The target is a bacterial response regulatory domain-containing protein.

Target sequence: MHQCQPFIIDRVTTILHIEDNRANQVLVERVLTAEGYHITHADDGESGIQAAISGKPDLILIDMGLPDIDGQTVVTHLKQIPNLQTVPMVAITAWPAEKALETAKRYGLSGCILKPIDVKSFPIQIAKYVEPGR

Starting nanobody, numbered sequentially along the chain: EVQLVESGGGLVQAGGSLRLFCAASGFTVSDFSMAWLRQAPGKRREWVALIGSIGLILYAKSVKDRFTISRDNAKNTVSLQMNSLKPEDTAIYFCAKRDRLGGKTTYSWGQGTQVTVSS

The predicted pose of the binder on its target:
């Protein structure tokens, strides 16, 4: 009998990070590249929408304080795009936890991560959003 | 060379409508993302609506379903139809051209047009 076809996993999990602050871009890229992820950046909401459509990422991290378009508007628009409806979208914000949680529920975000980013816990949080069955 | 001239502002009663126009020269509006921003007295300039070069149209939550951004390529203009106006919409409204150079986003905008909504 011919052996069963293995599922070939040769593609890297790609995370789109929509963030205007370069220090935060460098921090997130460094931490998540160390976990084997591929990180792409967009530095405003409009660029983030275009990158999400063209790149079809596995996870979208959205800083809620973008310079052009508020983060909740970015989320609302992306969720209307059929190819992106199942992509987890996670807010990163300096807002108080209560506001962050309310916003996540209101706009159908998969979750939120509060600033400042804790480099120890951050990869663990991200893994939950990209793992199969989560 | 690049000029943006806003018009159509004025005084209107709450619940009324107003249409703003942005006449552009020195570039073709359909080639760029164009936006409307506003600045109320004592407040920061805030984004209102965007019409992208490839068809993206977005509105701030506070104006969604009341305002409509559109483009007239023959006249090289962008307009903002404002319905169901509220006193909170009182501001100077600016038309803006989005420029993106070297990964940085900047805006060019005109002098603005005053919109005043009386209660």

Every structure and binding outcome here comes from computation rather than experiment.

Round 1 tries R100H+G103H in the nanobody's CDR3 loop. The starting design has no reliable placement on the target, so the old residues have no known contacts. Predicted affinity falls. The variant cannot be placed either, leaving the cause open.

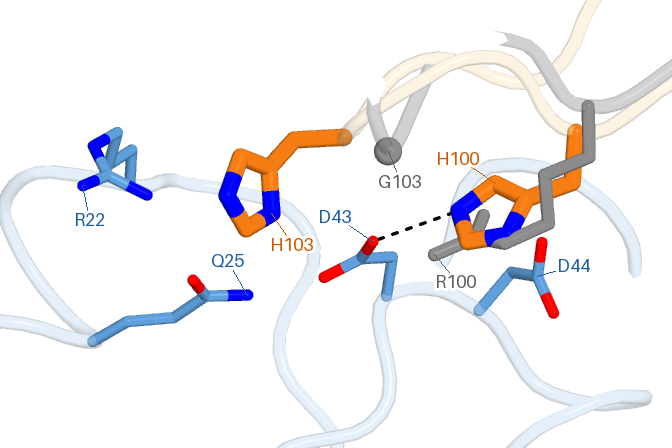
G103H and R100H near target Arg22, Gln25, Asp43 and Asp44, with the old binder overlaid on the new pose (old side chains gray, new ones orange, target residues blue). Throughout, dashed lines are the polar contacts of just the one model drawn; some don't hold up in repeat predictions, and the text doesn't count them.

Round 2 makes L58F+T105R, enlarging a CDR2 leucine and adding charge to CDR3, again without known partners. Computed binding goes down, and no dependable structure explains why.

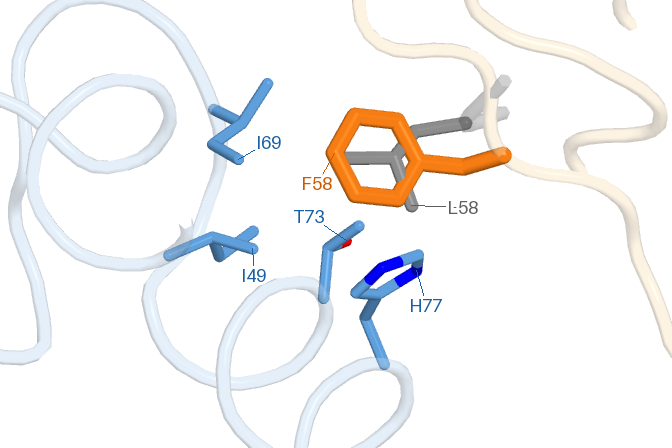
L58F beside target Ile49, Ile69, Thr73 and His77.

Round 3, L56Q+R100E, makes a CDR2 leucine polar and reverses a CDR3 charge. The predicted effect is negative. The docking remains uncertain, and the starting design is still the current lead.

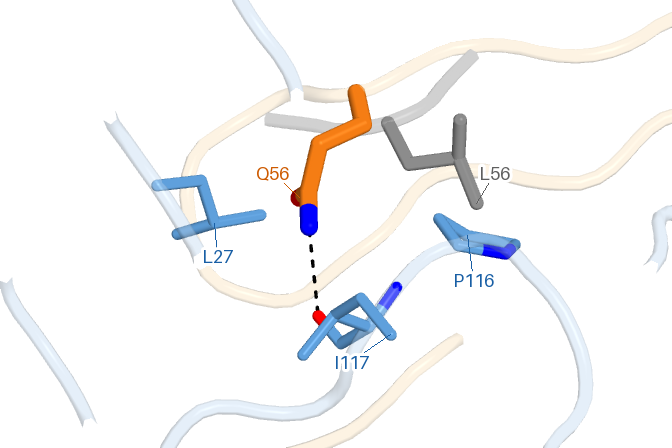
L56Q near target Leu27, Pro116 and Ile117, with the old binder overlaid on the new pose.

Round 4, I54F+Y107F, adds an aromatic ring to CDR2 and removes a hydroxyl from CDR3. Predicted affinity rises sharply, and this becomes the current lead. A credible complex emerges, with binder Phe54 against target Gln50 and binder Phe107 against target Asp68. Either ring might help seat the nanobody, but their contributions cannot be separated.

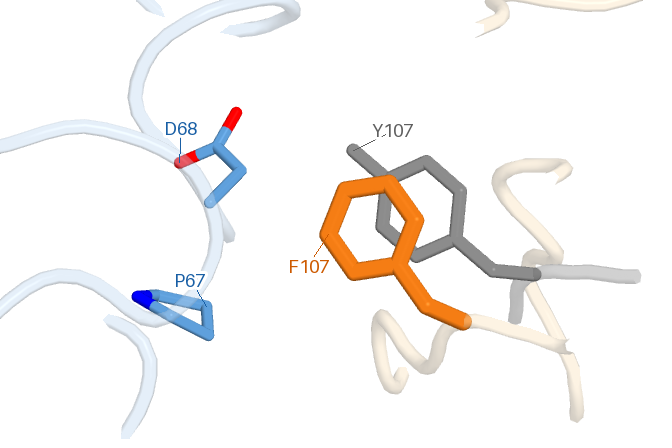
Y107F beside target Pro67 and Asp68.

Round 5 tests F54Q+T105R. Phe54 rests on the target's Gln50, while Thr105 hydrogen-bonds to its Asp44 and nestles against Asp44 and Pro67. Computed binding drops steeply, and the placement becomes unreliable. Arginine may be too long for threonine's niche, even with an acid nearby.

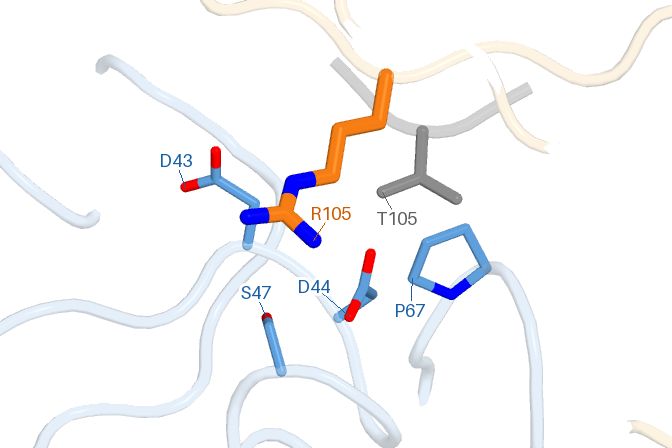
T105R among target Asp43, Asp44, Ser47 and Pro67.

Round 6 brings G52Y+F107K. In CDR2, Gly52 grazes target Glu46, while Phe107 lies against target Asp68. The pair is predicted to destabilize the complex severely, and no clear binding mode remains. Tyrosine may not fit where glycine sat, and a flexible lysine may replace the ring's flat surface poorly.

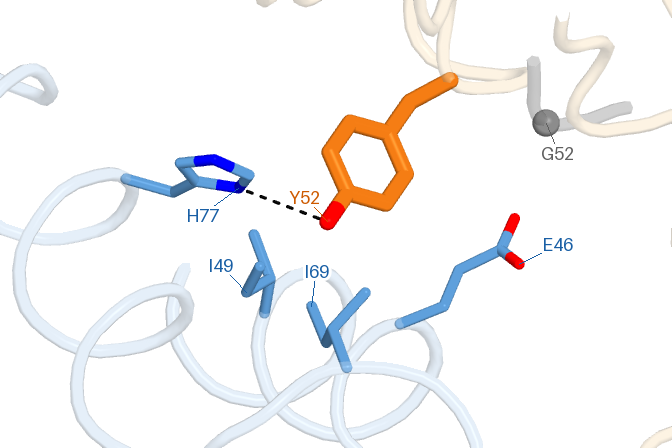
G52Y with target Glu46, Ile49, Ile69 and His77.

Round 7, S53I+G103E, replaces small residues that lightly brush target Glu46 and Asp43, respectively. Predicted affinity falls a long way, and the new contacts cannot be assigned. Repulsion between the added glutamate and this acidic surface is plausible, as is crowding by isoleucine.

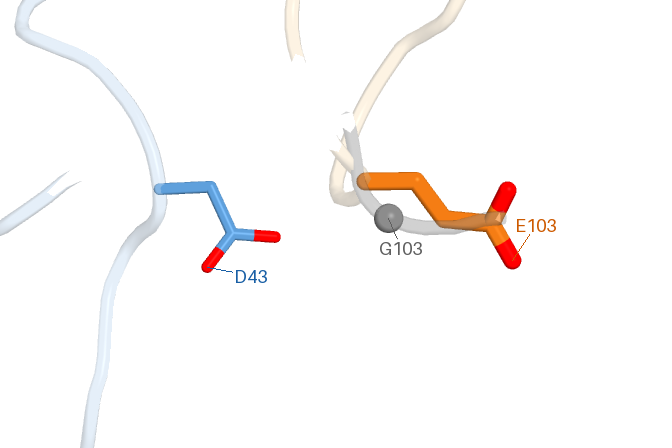
G103E next to target Asp43.

Round 8 applies F54Y+T105R, revisiting the ring on target Gln50 and the threonine on target Asp44 and Pro67. The predicted effect is strongly negative, with no trustworthy docking. Tyrosine adds only a hydroxyl, so suspicion falls on binder Arg105, shared with rounds 2 and 5 but not tested alone.

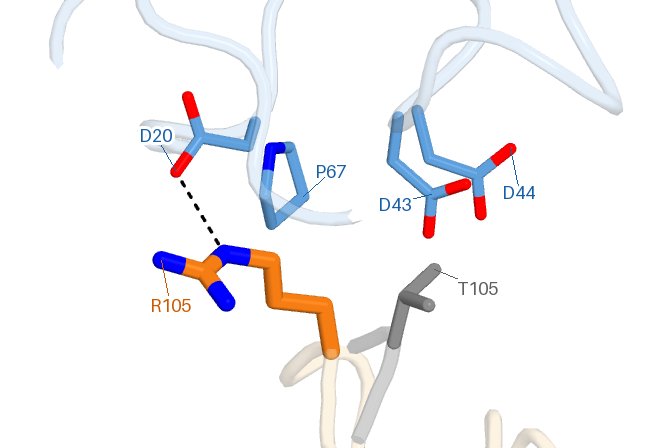
T105R with target Asp20, Asp43, Asp44 and Pro67.

Round 9 makes G52R+L56Y in CDR2. Gly52 skims target Glu46, and Leu56 leans on target Glu46, Ile49 and His77. The swaps are predicted to diminish binding greatly, and the nanobody's position becomes uncertain. As in round 6, position 52 may lack room for a large side chain.

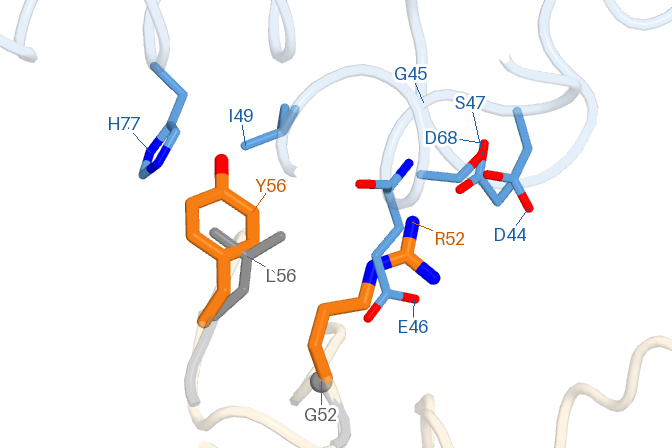
G52R and L56Y overlaid on the earlier design's pose, near target Asp44, Glu46, Ile49, Asp68 and His77.

Round 10 tries Y59T+F107N. Tyr59 in CDR2 only just reaches target Thr73, while Phe107 presses on target Asp68. Computed binding goes far down, leaving no convincing complex. Losing the ring at 107 is a reasonable suspect, though Tyr59 could also support its own loop.

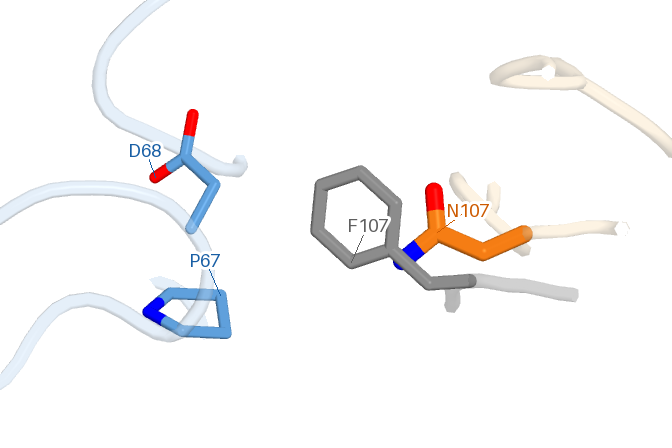
F107N beside target Pro67 and Asp68.

Round 11 tests F54N+R98K. Phe54 contacts target Gln50, and Arg98 in CDR3 forms salt bridges with target Asp44 and Glu46. The pair is predicted to boost binding greatly, and both swaps join Y107F in the current lead.

Binder Lys98 keeps those salt bridges and adds target Asp68, while Asn54 merely brushes target Glu46 and Gln50. Elsewhere, binder Leu58 gains target Ile49, Leu56 leaves target Glu46 and His77, and Arg100 loses a hydrogen bond to target Ser47. Lysine's compact charged tip may fit among the acids better than arginine's broad one, although the change at 54 could contribute.

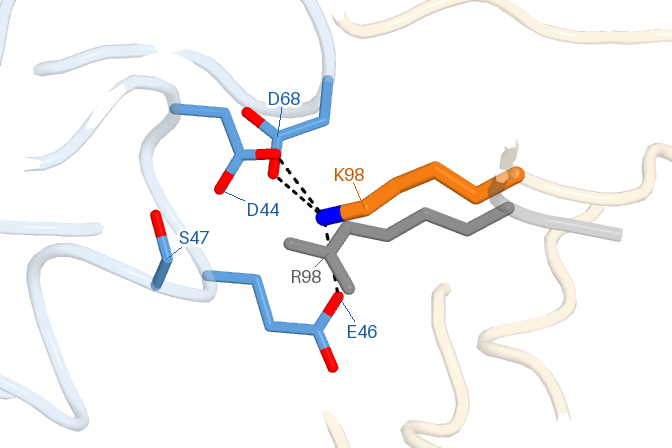
R98K among target Asp44, Glu46, Ser47 and Asp68.

Round 12 is K98R+G103Y. Lys98 bridges target Asp44, Glu46 and Asp68, and Gly103 sits at the edge of target Asp43. Predicted affinity falls sharply. Arginine gives up the bridge to target Asp68, and tyrosine makes no more contact than glycine did. This supports lysine at 98, though replacing glycine may also strain the loop.

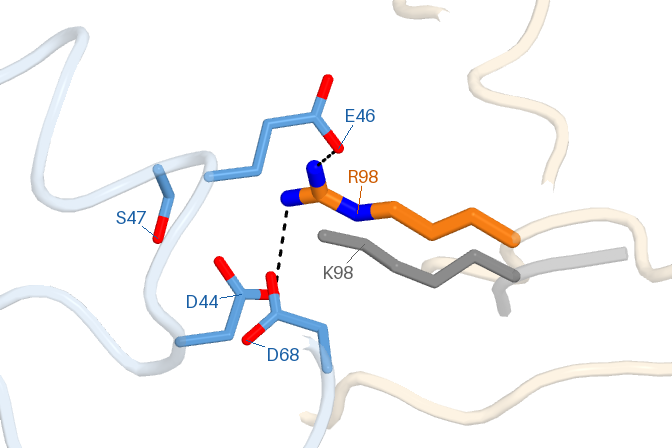
K98R among target Asp44, Glu46, Ser47 and Asp68.

Round 13 makes L56Y+T105S. Leu56 now rests on target Ile49, and Thr105 still engages target Asp44 and Pro67. The predicted effect is large and negative. Tyr56 keeps its partner and adds packing and a hydrogen bond with target His77. Ser105 holds target Asp44 but loses Pro67, and the binder's framework Trp47 stops packing against target Asp70. These losses may outweigh the gains, suggesting that threonine's methyl group matters.

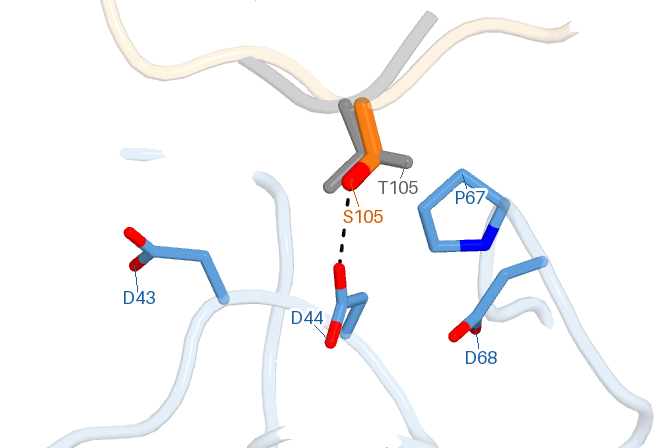
T105S with target Asp43, Asp44, Pro67 and Asp68.

Round 14 brings K98L+F107I, replacing the lysine amid the target's acids and the ring on its Asp68. Computed binding goes down drastically, and the variant has no reliable placement. Leucine cannot form salt bridges, so those acids probably lose their countercharge, while branched isoleucine may mimic the ring poorly.

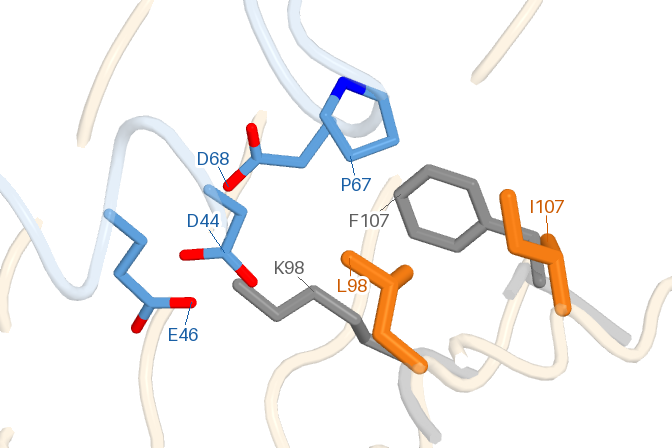
K98L and F107I overlaid on the earlier design's pose, with target Asp44, Glu46, Pro67 and Asp68.

Round 15 tries N54T+R100K. Asn54 grazes target Glu46 and Gln50, while Arg100 lies against target Asp43 and forms salt bridges with it and Asp44. Predicted affinity is essentially unchanged, so the current lead stays. Thr54 gains a hydrogen bond to target Gln50, and Lys100 keeps only the bridge to target Asp43. The gain and loss may cancel, or both may be minor.

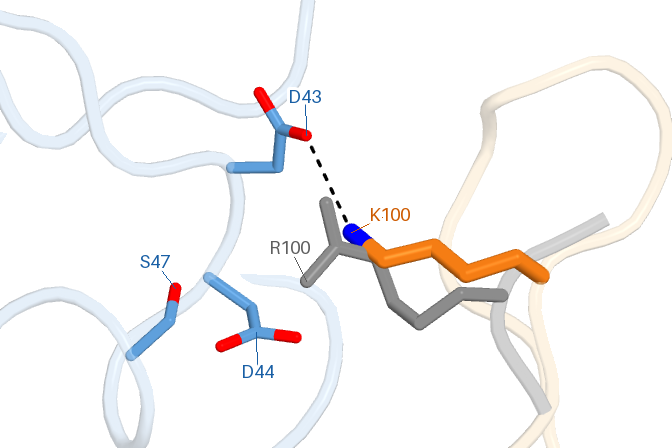
R100K near target Asp43, Asp44 and Ser47.

Round 16 applies L58T+R100H. Leu58 sits against target Ile49, Ile69, Thr73 and His77, and Arg100 pairs with target Asp43 and Asp44. The swaps are predicted to destabilize the complex substantially. Thr58 reaches only target His77, and His100 offers just a hydrogen bond to target Asp43. Binder Leu56 regains target Glu46, but Trp47 loses its hydrogen bond to target Asp70. Reduced hydrophobic packing and lost charge pairing are both plausible causes.

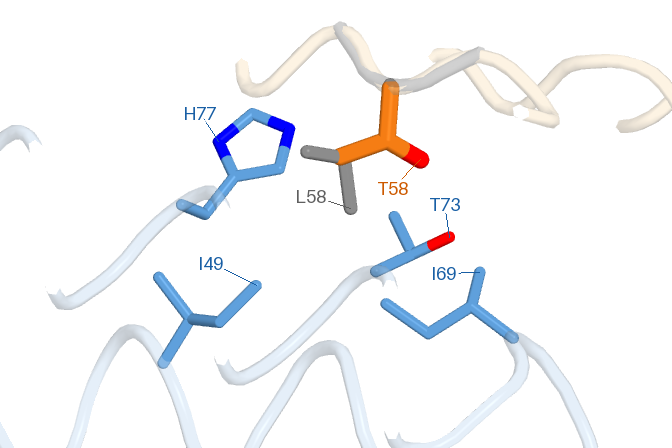
L58T beside target Ile49, Ile69, Thr73 and His77.

Round 17 tests S33T+L50D. Both old residues meet target Glu46, Ser33 in CDR1 through a hydrogen bond and Leu50 in CDR2 through packing. Predicted affinity falls steeply, and the docking becomes doubtful. An aspartate so near that glutamate would probably be repelled, and threonine's extra methyl might disturb the hydrogen bond.

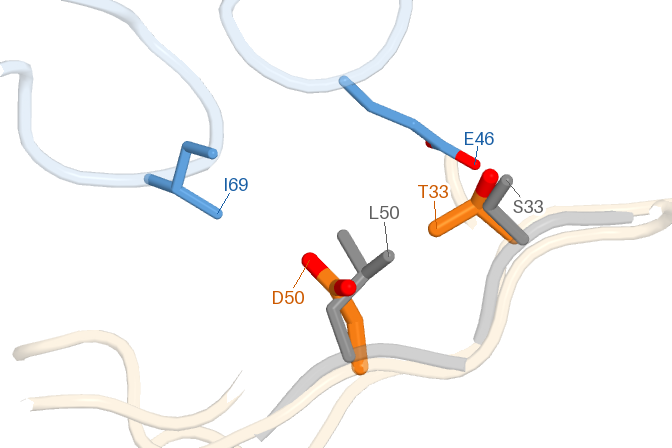
L50D and S33T overlaid on the earlier design's pose, with target Glu46 and Ile69.

Round 18 makes S33R+Y59F, changing the serine bonded to target Glu46 and the tyrosine skimming target Thr73. The pair is predicted to diminish binding heavily, with no dependable contacts to inspect. Arginine may crowd a site that binder Lys98 already serves, though the lost tyrosine hydroxyl could matter too.

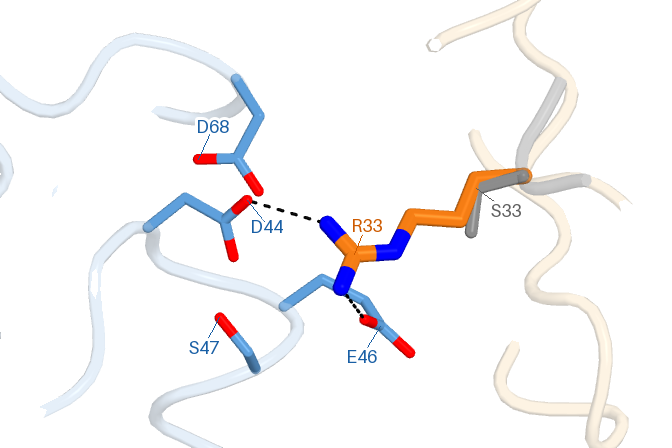
S33R among target Asp44, Glu46, Ser47 and Asp68.

The best design overall comes from round 11. It carries I54N+R98K+Y107F relative to the start, with far higher predicted affinity and a confidently modelled interface.

Final sequence: EVQLVESGGGLVQAGGSLRLFCAASGFTVSDFSMAWLRQAPGKRREWVALIGSNGLILYAKSVKDRFTISRDNAKNTVSLQMNSLKPEDTAIYFCAKKDRLGGKTTFSWGQGTQVTVSS

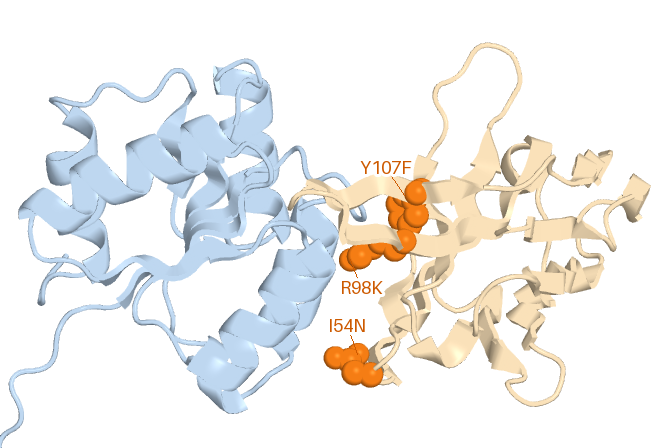
The whole final complex, with the target pale blue, the binder pale orange and side chains that differ from the start as orange spheres.

The predictions favor a binder that meets this target's acidic patch with precisely placed positive charge. Lys98 reaches target Asp44, Glu46 and Asp68, while Arg100 pairs with target Asp43 and Asp44, and lysine appears tolerable at 100. Small hydroxyl-bearing residues complete the polar network: Ser33 on target Glu46, and Thr105 on target Asp44 and Pro67.

Around those charges, the predictions favor hydrophobic packing. Binder Trp47, Leu56 and Leu58 together cover target Ile49, Ile69, Thr73 and His77, with Trp47 also hydrogen-bonding to target Asp70. Leu50 lies on target Glu46 and Phe107 on target Asp68. Binder position 54 accepts a modest polar residue, asparagine or threonine.

Because every swap came with a partner, the cautions are inferences. The predictions argue against bulk at the binder's Gly52 and Gly103, new acids facing the acidic patch, trimming Leu58 or Thr105, and removing the ring at 107. They also discourage adding positive charge indiscriminately: every variant with arginine at binder position 33, 52 or 105 has lower predicted affinity.